Engineer: The target is an EthD domain-containing protein from Alphaproteobacteria: MSASYIVRYHGTAPDPTAFVDHYRNSHAPILQRFPGIGSLVLHKGADFTDPFPVNPGGNLLIAEMTFDDLPSLNAALASSARADARDDFREFPAFDGEVTHQAFVSERLF

The starting binder is a nanobody: EVQLVESGGGVVQPGGSLRLSCVASRISISLLRPAWYRQTPGNQRDWLATITARGRTQYADSVKGRFTVSRDNAKNTVYLQMNSLRPEDTALYYCRDQIYNYWGQGTLVTVSS

This is the structural model for those sequences.
Amino acid sequence: MSASYIVRYHGTAPDPTAFVDHYRNSHAPILQRFPGIGSLVLHKGADFTDPFPVNPGGNLLIAEMTFDDLPSLNAALASSARADARDDFREFPAFDGEVTHQAFVSERLF
Amino acid sequence: EVQLVESGGGVVQPGGSLRLSCVASRISISLLRPAWYRQTPGNQRDWLATITARGRTQYADSVKGRFTVSRDNAKNTVYLQMNSLRPEDTALYYCRDQIYNYWGQGTLVTVSS
Repeated sequence: MSASYIVRYHGTAPDPTAFVDHYRNSHAPILQRFPGIGSLVLHKGADFTDPFPVNPGGNLLIAEMTFDDLPSLNAALASSARADARDDFREFPAFDGEVTHQAFVSERLF
Repeated sequence: EVQLVESGGGVVQPGGSLRLSCVASRISISLLRPAWYRQTPGNQRDWLATITARGRTQYADSVKGRFTVSRDNAKNTVYLQMNSLRPEDTALYYCRDQIYNYWGQGTLVTVSS
């Protein structure tokens, strides 16, 4: 089983393009230095059409980082690159909402 | 525990000016991304302004050109300078940190003749 570290940006940004650009250009290069990181996928909120009633999500952005296992994920969170990522959070453009962090143990089913 | 405490609210006439302060305790504001919000009765809180650690600012269209957010790290304080105040600026004003989600208790601004 692999492990994932998921950061959810639930809310809105006054300038969504500038927010994502900061993530891509400043934050992501820092995350790439996380020891043991396998990938980073940035999920941008998108409009969709579902013929059935659903409760739409409110996330501007979801960042998904993958690791070989939970010990590798925890080692990355303890790294100096993680500290640099926390420091960069002070330079993001305005965001009106909540940011949550969660670790997952991941299983591919197909 | 971390606290954000707003002050400087009061009663002012239309066209007047007021400066709000937000003092942080038990954390340095250099670690934060402070923002100002306001709330009128029966409505949700509206974002007004944000300032980054490097001093970059953003403003809501409703206050751009009239309000200025600034910071003084030595005093552990964030300011909102409000100029050309209008009756619709009457609200409870909140300081917030957009990284760790700390909120102040609010300071009341009343703009009336």

Where do they meet?

Analyst: Everything said here about structures and binding comes from computational prediction, not measurement. Numbering is sequential along each chain, with no antibody scheme. The target site runs from helical R86, F89, R90 and E91 through a loop, F92 to F95, into a strand, D96 to V99, with P14 nearby. The binder's CDR1 and CDR2 loops meet the helix and loop, CDR3 reaches from helix to strand, and framework residues also contribute.

Engineer: Call the best binder so far the template. The first trial makes T52->N, R54->Q, I99->L and Y100->W. What happens?

Analyst: Binder T52 and R54 hydrogen-bond to target E91, I99 rests against target F89 and R90, and Y100 grazes target R86. The variant scores far below the template. It has no reliable pose, and no single change can be blamed.

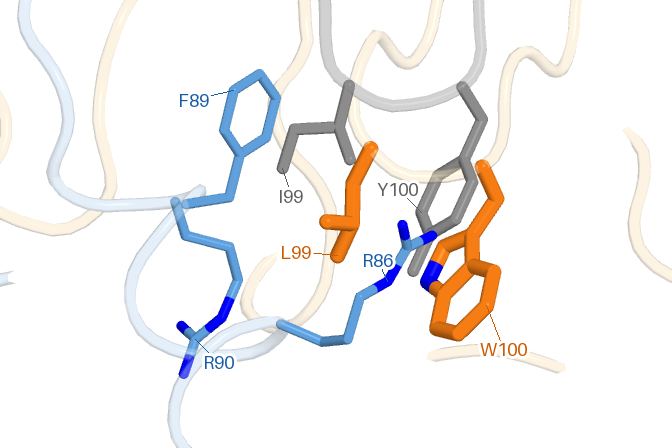
I99->L and Y100->W near target R86, F89 and R90, with old side chains gray, new ones orange and target residues blue. Dashes in these pictures mark polar contacts in a single prediction; the text goes by what most predictions agree on, which may be fewer bonds.

Engineer: What about R96->H?

Analyst: Binder R96 forms a salt bridge with target D96 and a hydrogen bond to the target's G97 backbone. The change is predicted to weaken binding. Histidine keeps no steady contact, probably because it is shorter and mostly uncharged, although other binder residues pick up contacts.

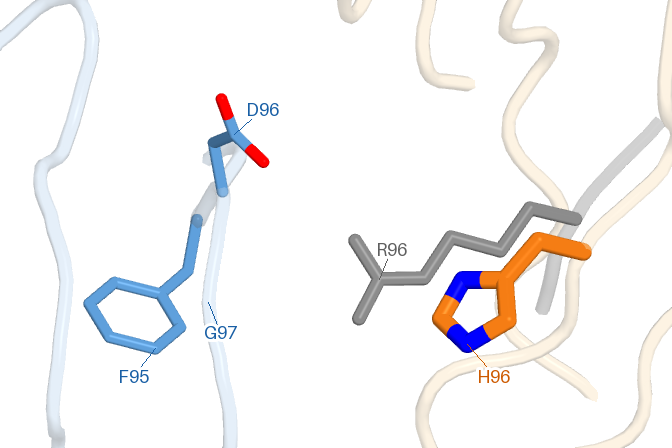
R96->H beside target F95, D96 and G97.

Engineer: And S30->D?

Analyst: Binder S30 hydrogen-bonds through its backbone to target R90. This trial scores about level with the template, so serine stays. Aspartate keeps that bond and adds a salt bridge to the same arginine, whose benefit may be offset by the cost of shedding water.

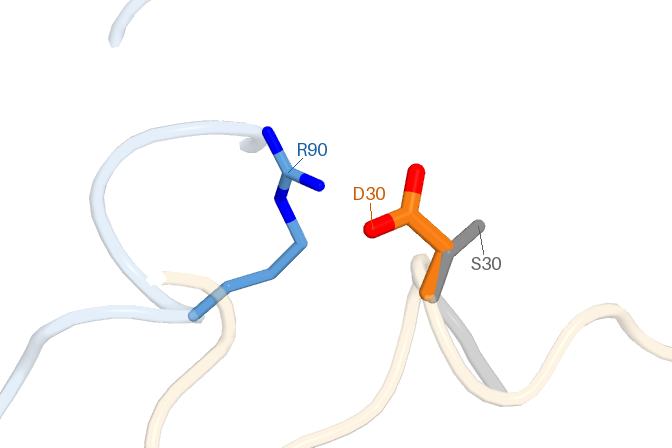
S30->D beside target R90.

Engineer: How do R33->F, A53->W and I99->F fare?

Analyst: Binder R33 bonds to the backbone of target F89 and F92, A53 uses its backbone to bond to target R90 and E91, and I99 contacts target F89 and R90. Predicted binding is much weaker, and no dependable pose emerges. Three aromatic rings may crowd the helix, but their effects cannot be separated.

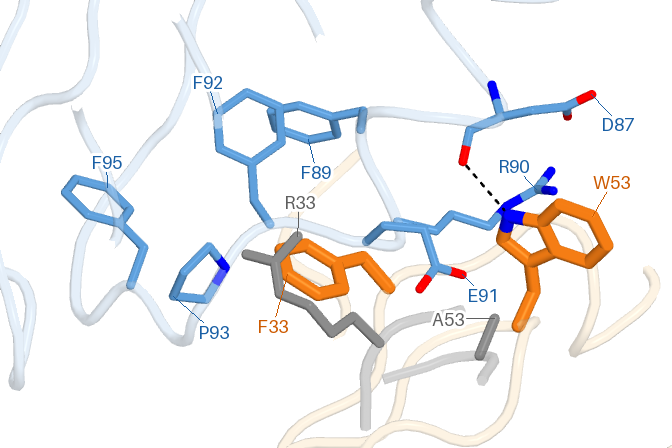
R33->F and A53->W around target F89, R90, E91 and F92.

Engineer: Next come P34->I, A53->P, Q58->E and I99->M.

Analyst: Binder P34 has no steady contact, A53 bonds to target R90 and E91, Q58 bonds to the target's A94 backbone, and I99 lies against target F89 and R90. The set scores below the template. Binder E58 adds packing against target P93 and A94, M99 adds a backbone bond to target R86, and I34 stays unengaged. Binder P53 loses both hydrogen bonds. Proline's missing backbone NH is a plausible cause, though this trial does not isolate it.

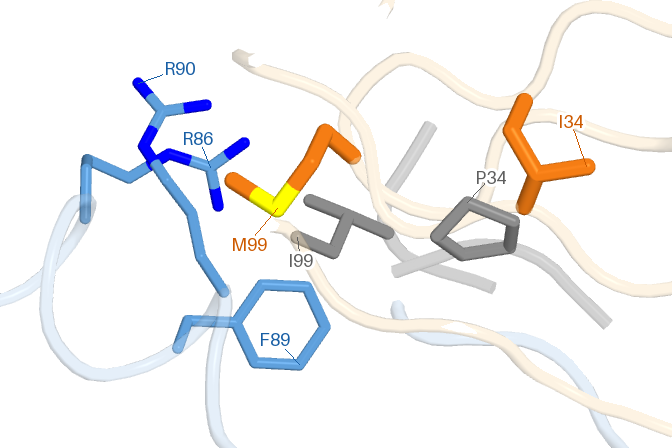
I99->M and P34->I with target R86, F89 and R90.

Engineer: What of L31->K, T52->S, A53->L and R96->G?

Analyst: Binder L31 brushes target R90, T52 and A53 bond to the end of the helix, and R96 holds target D96 and G97. Together the changes are predicted to weaken binding greatly. The pose is uncertain. Glycine cannot reach the strand as arginine does, which may be part of the cost.

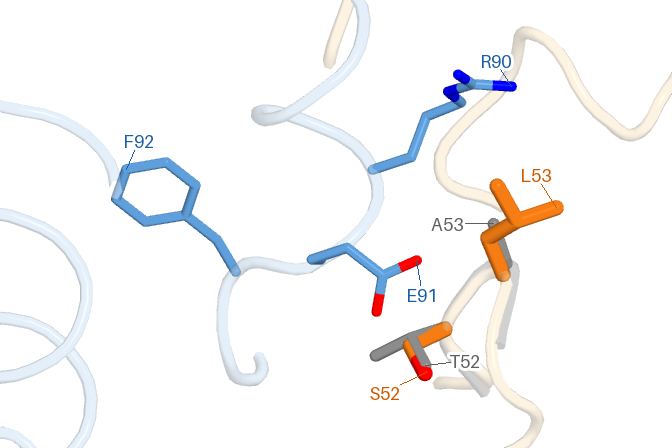
A53->L and T52->S near target R90, E91 and F92.

Engineer: And Y100->R alone?

Analyst: Binder Y100 only grazes target R86. The variant scores far below the template and has no reliable placement. So slight a contact does not explain this. Repulsion from the target's arginines is possible, as is lost support for CDR3.

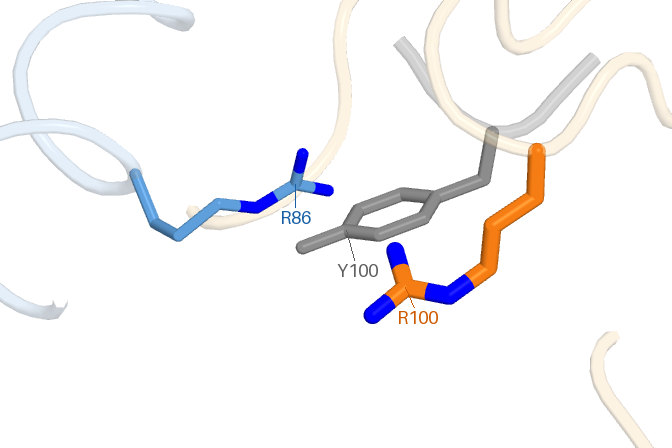
Y100->R near target R86, laid onto the template's pose.

Engineer: What does T52->A do?

Analyst: Binder T52 touches and hydrogen-bonds to target E91. The change is predicted to strengthen binding, and it enters the template. Alanine keeps the packing without the bond. Elsewhere, binder R33, R96 and Q98 gain bonds to the backbone of target R90, F95 and P93 respectively, while some contacts disappear, including the salt bridge to target D96. A smaller side chain may let the binder settle better against the backbone.

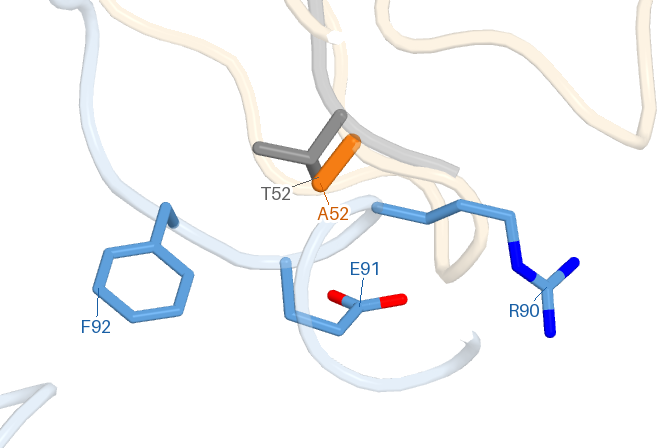
T52->A beside target R90, E91 and F92.

Engineer: Then R33->Y, Q58->E, R96->K and I99->V?

Analyst: Binder R33 now bonds to the backbone of target R90 and F92, Q58 to that of target A94, and R96 to that of target F95 and G97. Binder I99 contacts target F89 and R90. This set scores above the template and replaces it. Binder Y33 lies against target F89 and R90 while still bonding to target F92, and E58 adds packing on target P93 and A94. Binder K96 keeps the bond to target G97, and the valine keeps isoleucine's partners. Binder R54 also gains a salt bridge to target E91. Broader packing may help, but the credit belongs to the group.

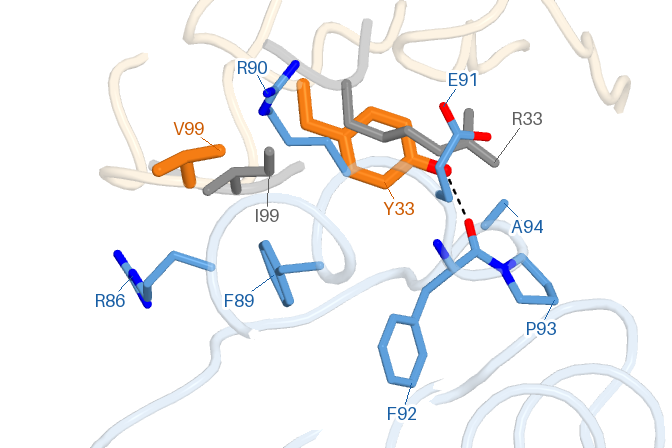
R33->Y and I99->V among target R86, F89, R90 and F92.

Engineer: What happens with Y33->R by itself?

Analyst: Binder Y33 covers target F89 and R90 and bonds to the target's F92 backbone. With arginine restored, the design is predicted to bind much more weakly. Arginine still bonds to the backbone but does not cover target F89, and binder V99 loses contact with target R90. This suggests that the ring's packing matters in this template.

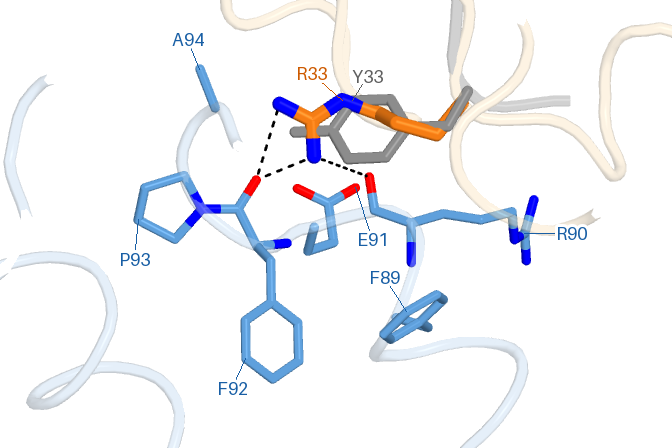
Y33->R beside target F89, R90 and F92.

Engineer: How about Y33->N, A53->R, R54->H and Q98->T?

Analyst: Binder Y33 and Q98 both touch target F89, with the glutamine also bonding to target G97. Binder A53 holds target R90 and E91, and R54 pairs with that glutamate. The result scores far below the template, with no trustworthy pose. Losing the ring and crowding binder position 53 could both contribute.

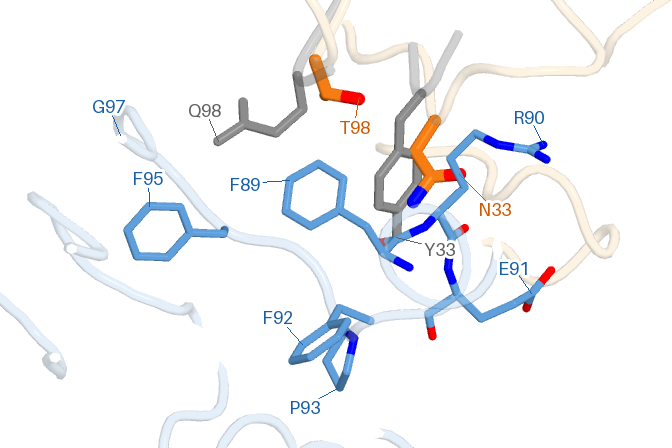
Y33->N and Q98->T laid onto the template's pose, near target F89, R90 and G97.

Engineer: And L31->E, Q98->V and V99->Q?

Analyst: Binder L31 skims target R90, Q98 contacts target F89 and G97, and binder V99 rests on target F89 and R90. The variant is predicted to bind more tightly and becomes the template. Binder E31 remains peripheral, and V98 keeps contact with target F89 but gives up the strand bond. Binder Q99 lies along target R86 and F89 and hydrogen-bonds to target R90. A longer, polar-tipped side chain plausibly suits that arginine-rich patch, though no change is isolated.

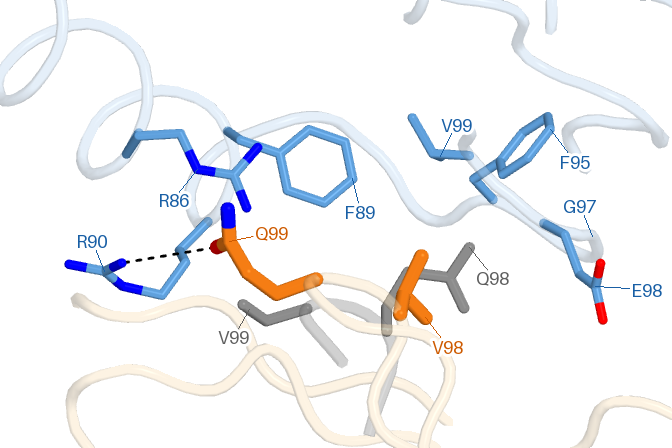
V99->Q and Q98->V with target R86, F89, R90 and G97.

Engineer: What about T50->P?

Analyst: Binder T50 sits against target A94. Proline is predicted to weaken binding sharply, leaving the pose unresolved. It probably disturbs the binder's own strand, which relies on backbone hydrogen bonds.

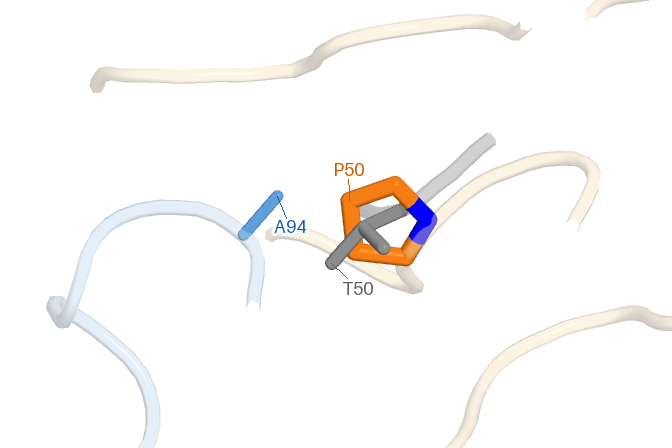
T50->P beside target A94.

Engineer: Next are E31->D, A53->P, R54->S and R56->Q.

Analyst: Binder E31 brushes target R90, while A53, R54 and R56 hydrogen-bond along target R90 to F92. This trial scores far below the template and yields no reliable pose. Disruption of the CDR2 bonding network seems likely, consistent with the bonds lost in the earlier A53->P variant.

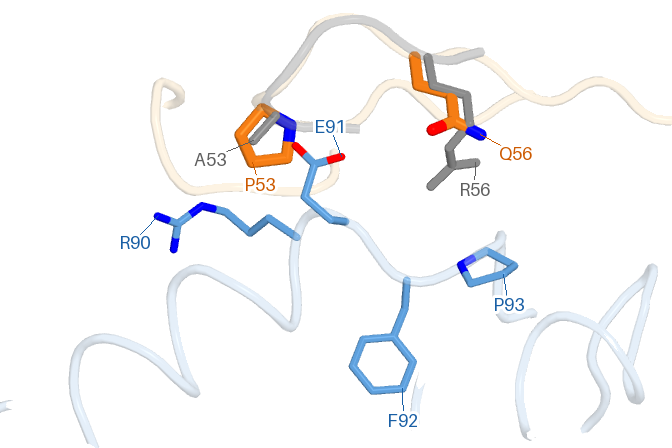
A53->P and R56->Q laid onto the template's pose, near target R90, E91 and F92.

Engineer: What do E31->L, Y33->R and Q99->V give?

Analyst: Binder E31 is at the edge of target R90, while Y33 and Q99 both engage target F89 and R90. Much weaker binding is predicted, without a settled pose. All three restore starting residues, and the earlier result for Y33->R alone makes that change the leading suspect.

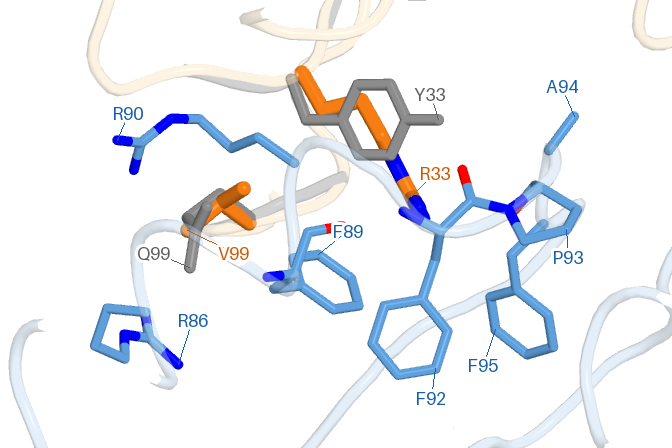
Y33->R and Q99->V laid onto the template's pose, near target R86, F89 and R90.

Engineer: And S30->Y, K96->T, V98->F and Q99->F?

Analyst: Binder S30 and Q99 bond to target R90, K96 bonds to target G97, and V98 touches target F89. The combination scores far below the template. With no dependable pose, crowding by the rings and lost side-chain bonds are only possible explanations.

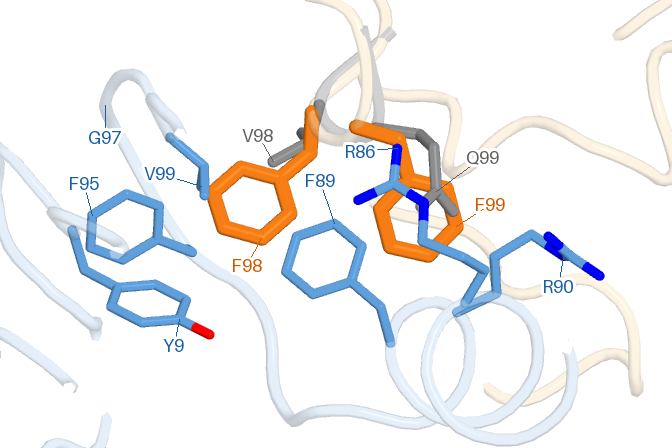
Q99->F and V98->F laid onto the template's pose, near target R86, F89, R90 and F95.

Engineer: How do S30->D, Y33->G and Y100->W do?

Analyst: Binder S30 bonds to target R90, Y33 covers target F89 and R90, and Y100 skims target R86. These changes are predicted to weaken binding greatly, and the placement is uncertain. Since S30->D was neutral earlier, suspicion falls on the other two.

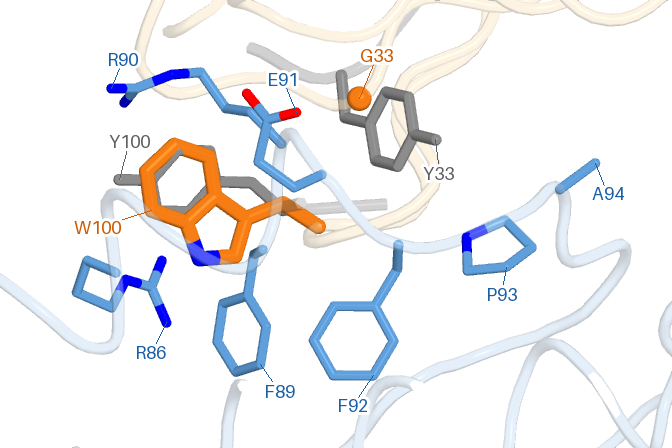
Y33->G and Y100->W with target R86, F89, R90 and F92.

Engineer: What about Y33->H, R56->L and E58->N?

Analyst: Binder Y33 bonds to the backbone of target F92, R56 to that of target E91 and F92, and E58 to that of target A94. The variant scores far below the template, with no clear pose. Leucine has no side-chain hydrogen-bond donor, and the other two replacements may be too short, but the causes are entangled.

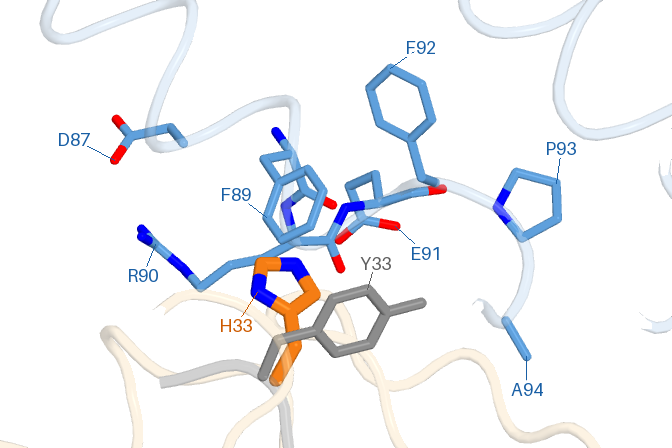
Y33->H laid onto the template's pose, near target F89, R90 and F92.

Engineer: And E31->L, L32->F, Y33->L and Q99->V?

Analyst: Binder E31 and L32 lightly touch target R90, while Y33 and Q99 pack against the helix and bond to target F92 and R90 respectively. This design is predicted to bind far more weakly and has no reliable pose. Purely hydrophobic side chains cannot supply those bonds, which may contribute.

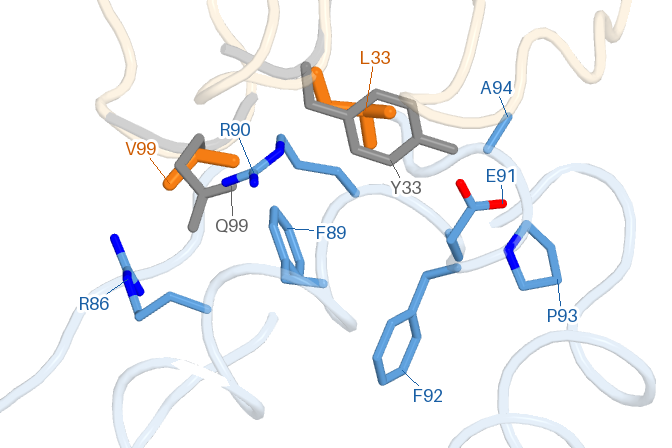
Y33->L and Q99->V laid onto the template's pose, near target F89, R90 and F92.

Engineer: Which design is best overall?

Analyst: The template carrying L31->E, R33->Y, T52->A, Q58->E, R96->K, Q98->V and I99->Q scores far above the start and has a confidently predicted interface: EVQLVESGGGVVQPGGSLRLSCVASRISISELYPAWYRQTPGNQRDWLATIAARGRTEYADSVKGRFTVSRDNAKNTVYLQMNSLRPEDTALYYCKDVQYNYWGQGTLVTVSS

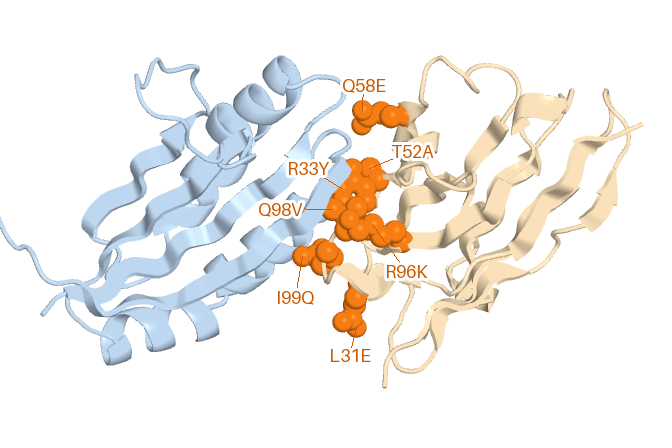
The whole final complex, with the target pale blue, the binder pale orange and side chains that differ from the start as orange spheres.

Engineer: So what does this target want from a binder?

Analyst: The predictions favor packing against target F89 and R90, combined with hydrogen bonds to the backbone from the helix through to the strand. The clearest evidence supports tyrosine at binder position 33, which does both, and a small alanine at 52, against target E91.

Grouped changes give weaker support for binder E58 on target P93 and A94, K96 reaching target G97, a compact V98 on target F89, and a polar Q99 beside the target's arginines. Binder A53, R54 and R56 supply hydrogen bonds around the helix end. The binder's aromatic Y37 and W47 contact target D96, though neither is varied.

The predictions disfavor proline at binder position 50, histidine at 96, and arginine at 100 or in place of Y33. Less certainly, they argue against proline or bulk at 53 and aromatic rings at 98 and 99. Salt bridges alone are a poor guide here, since one is added without benefit and another disappears in a design that scores above its template.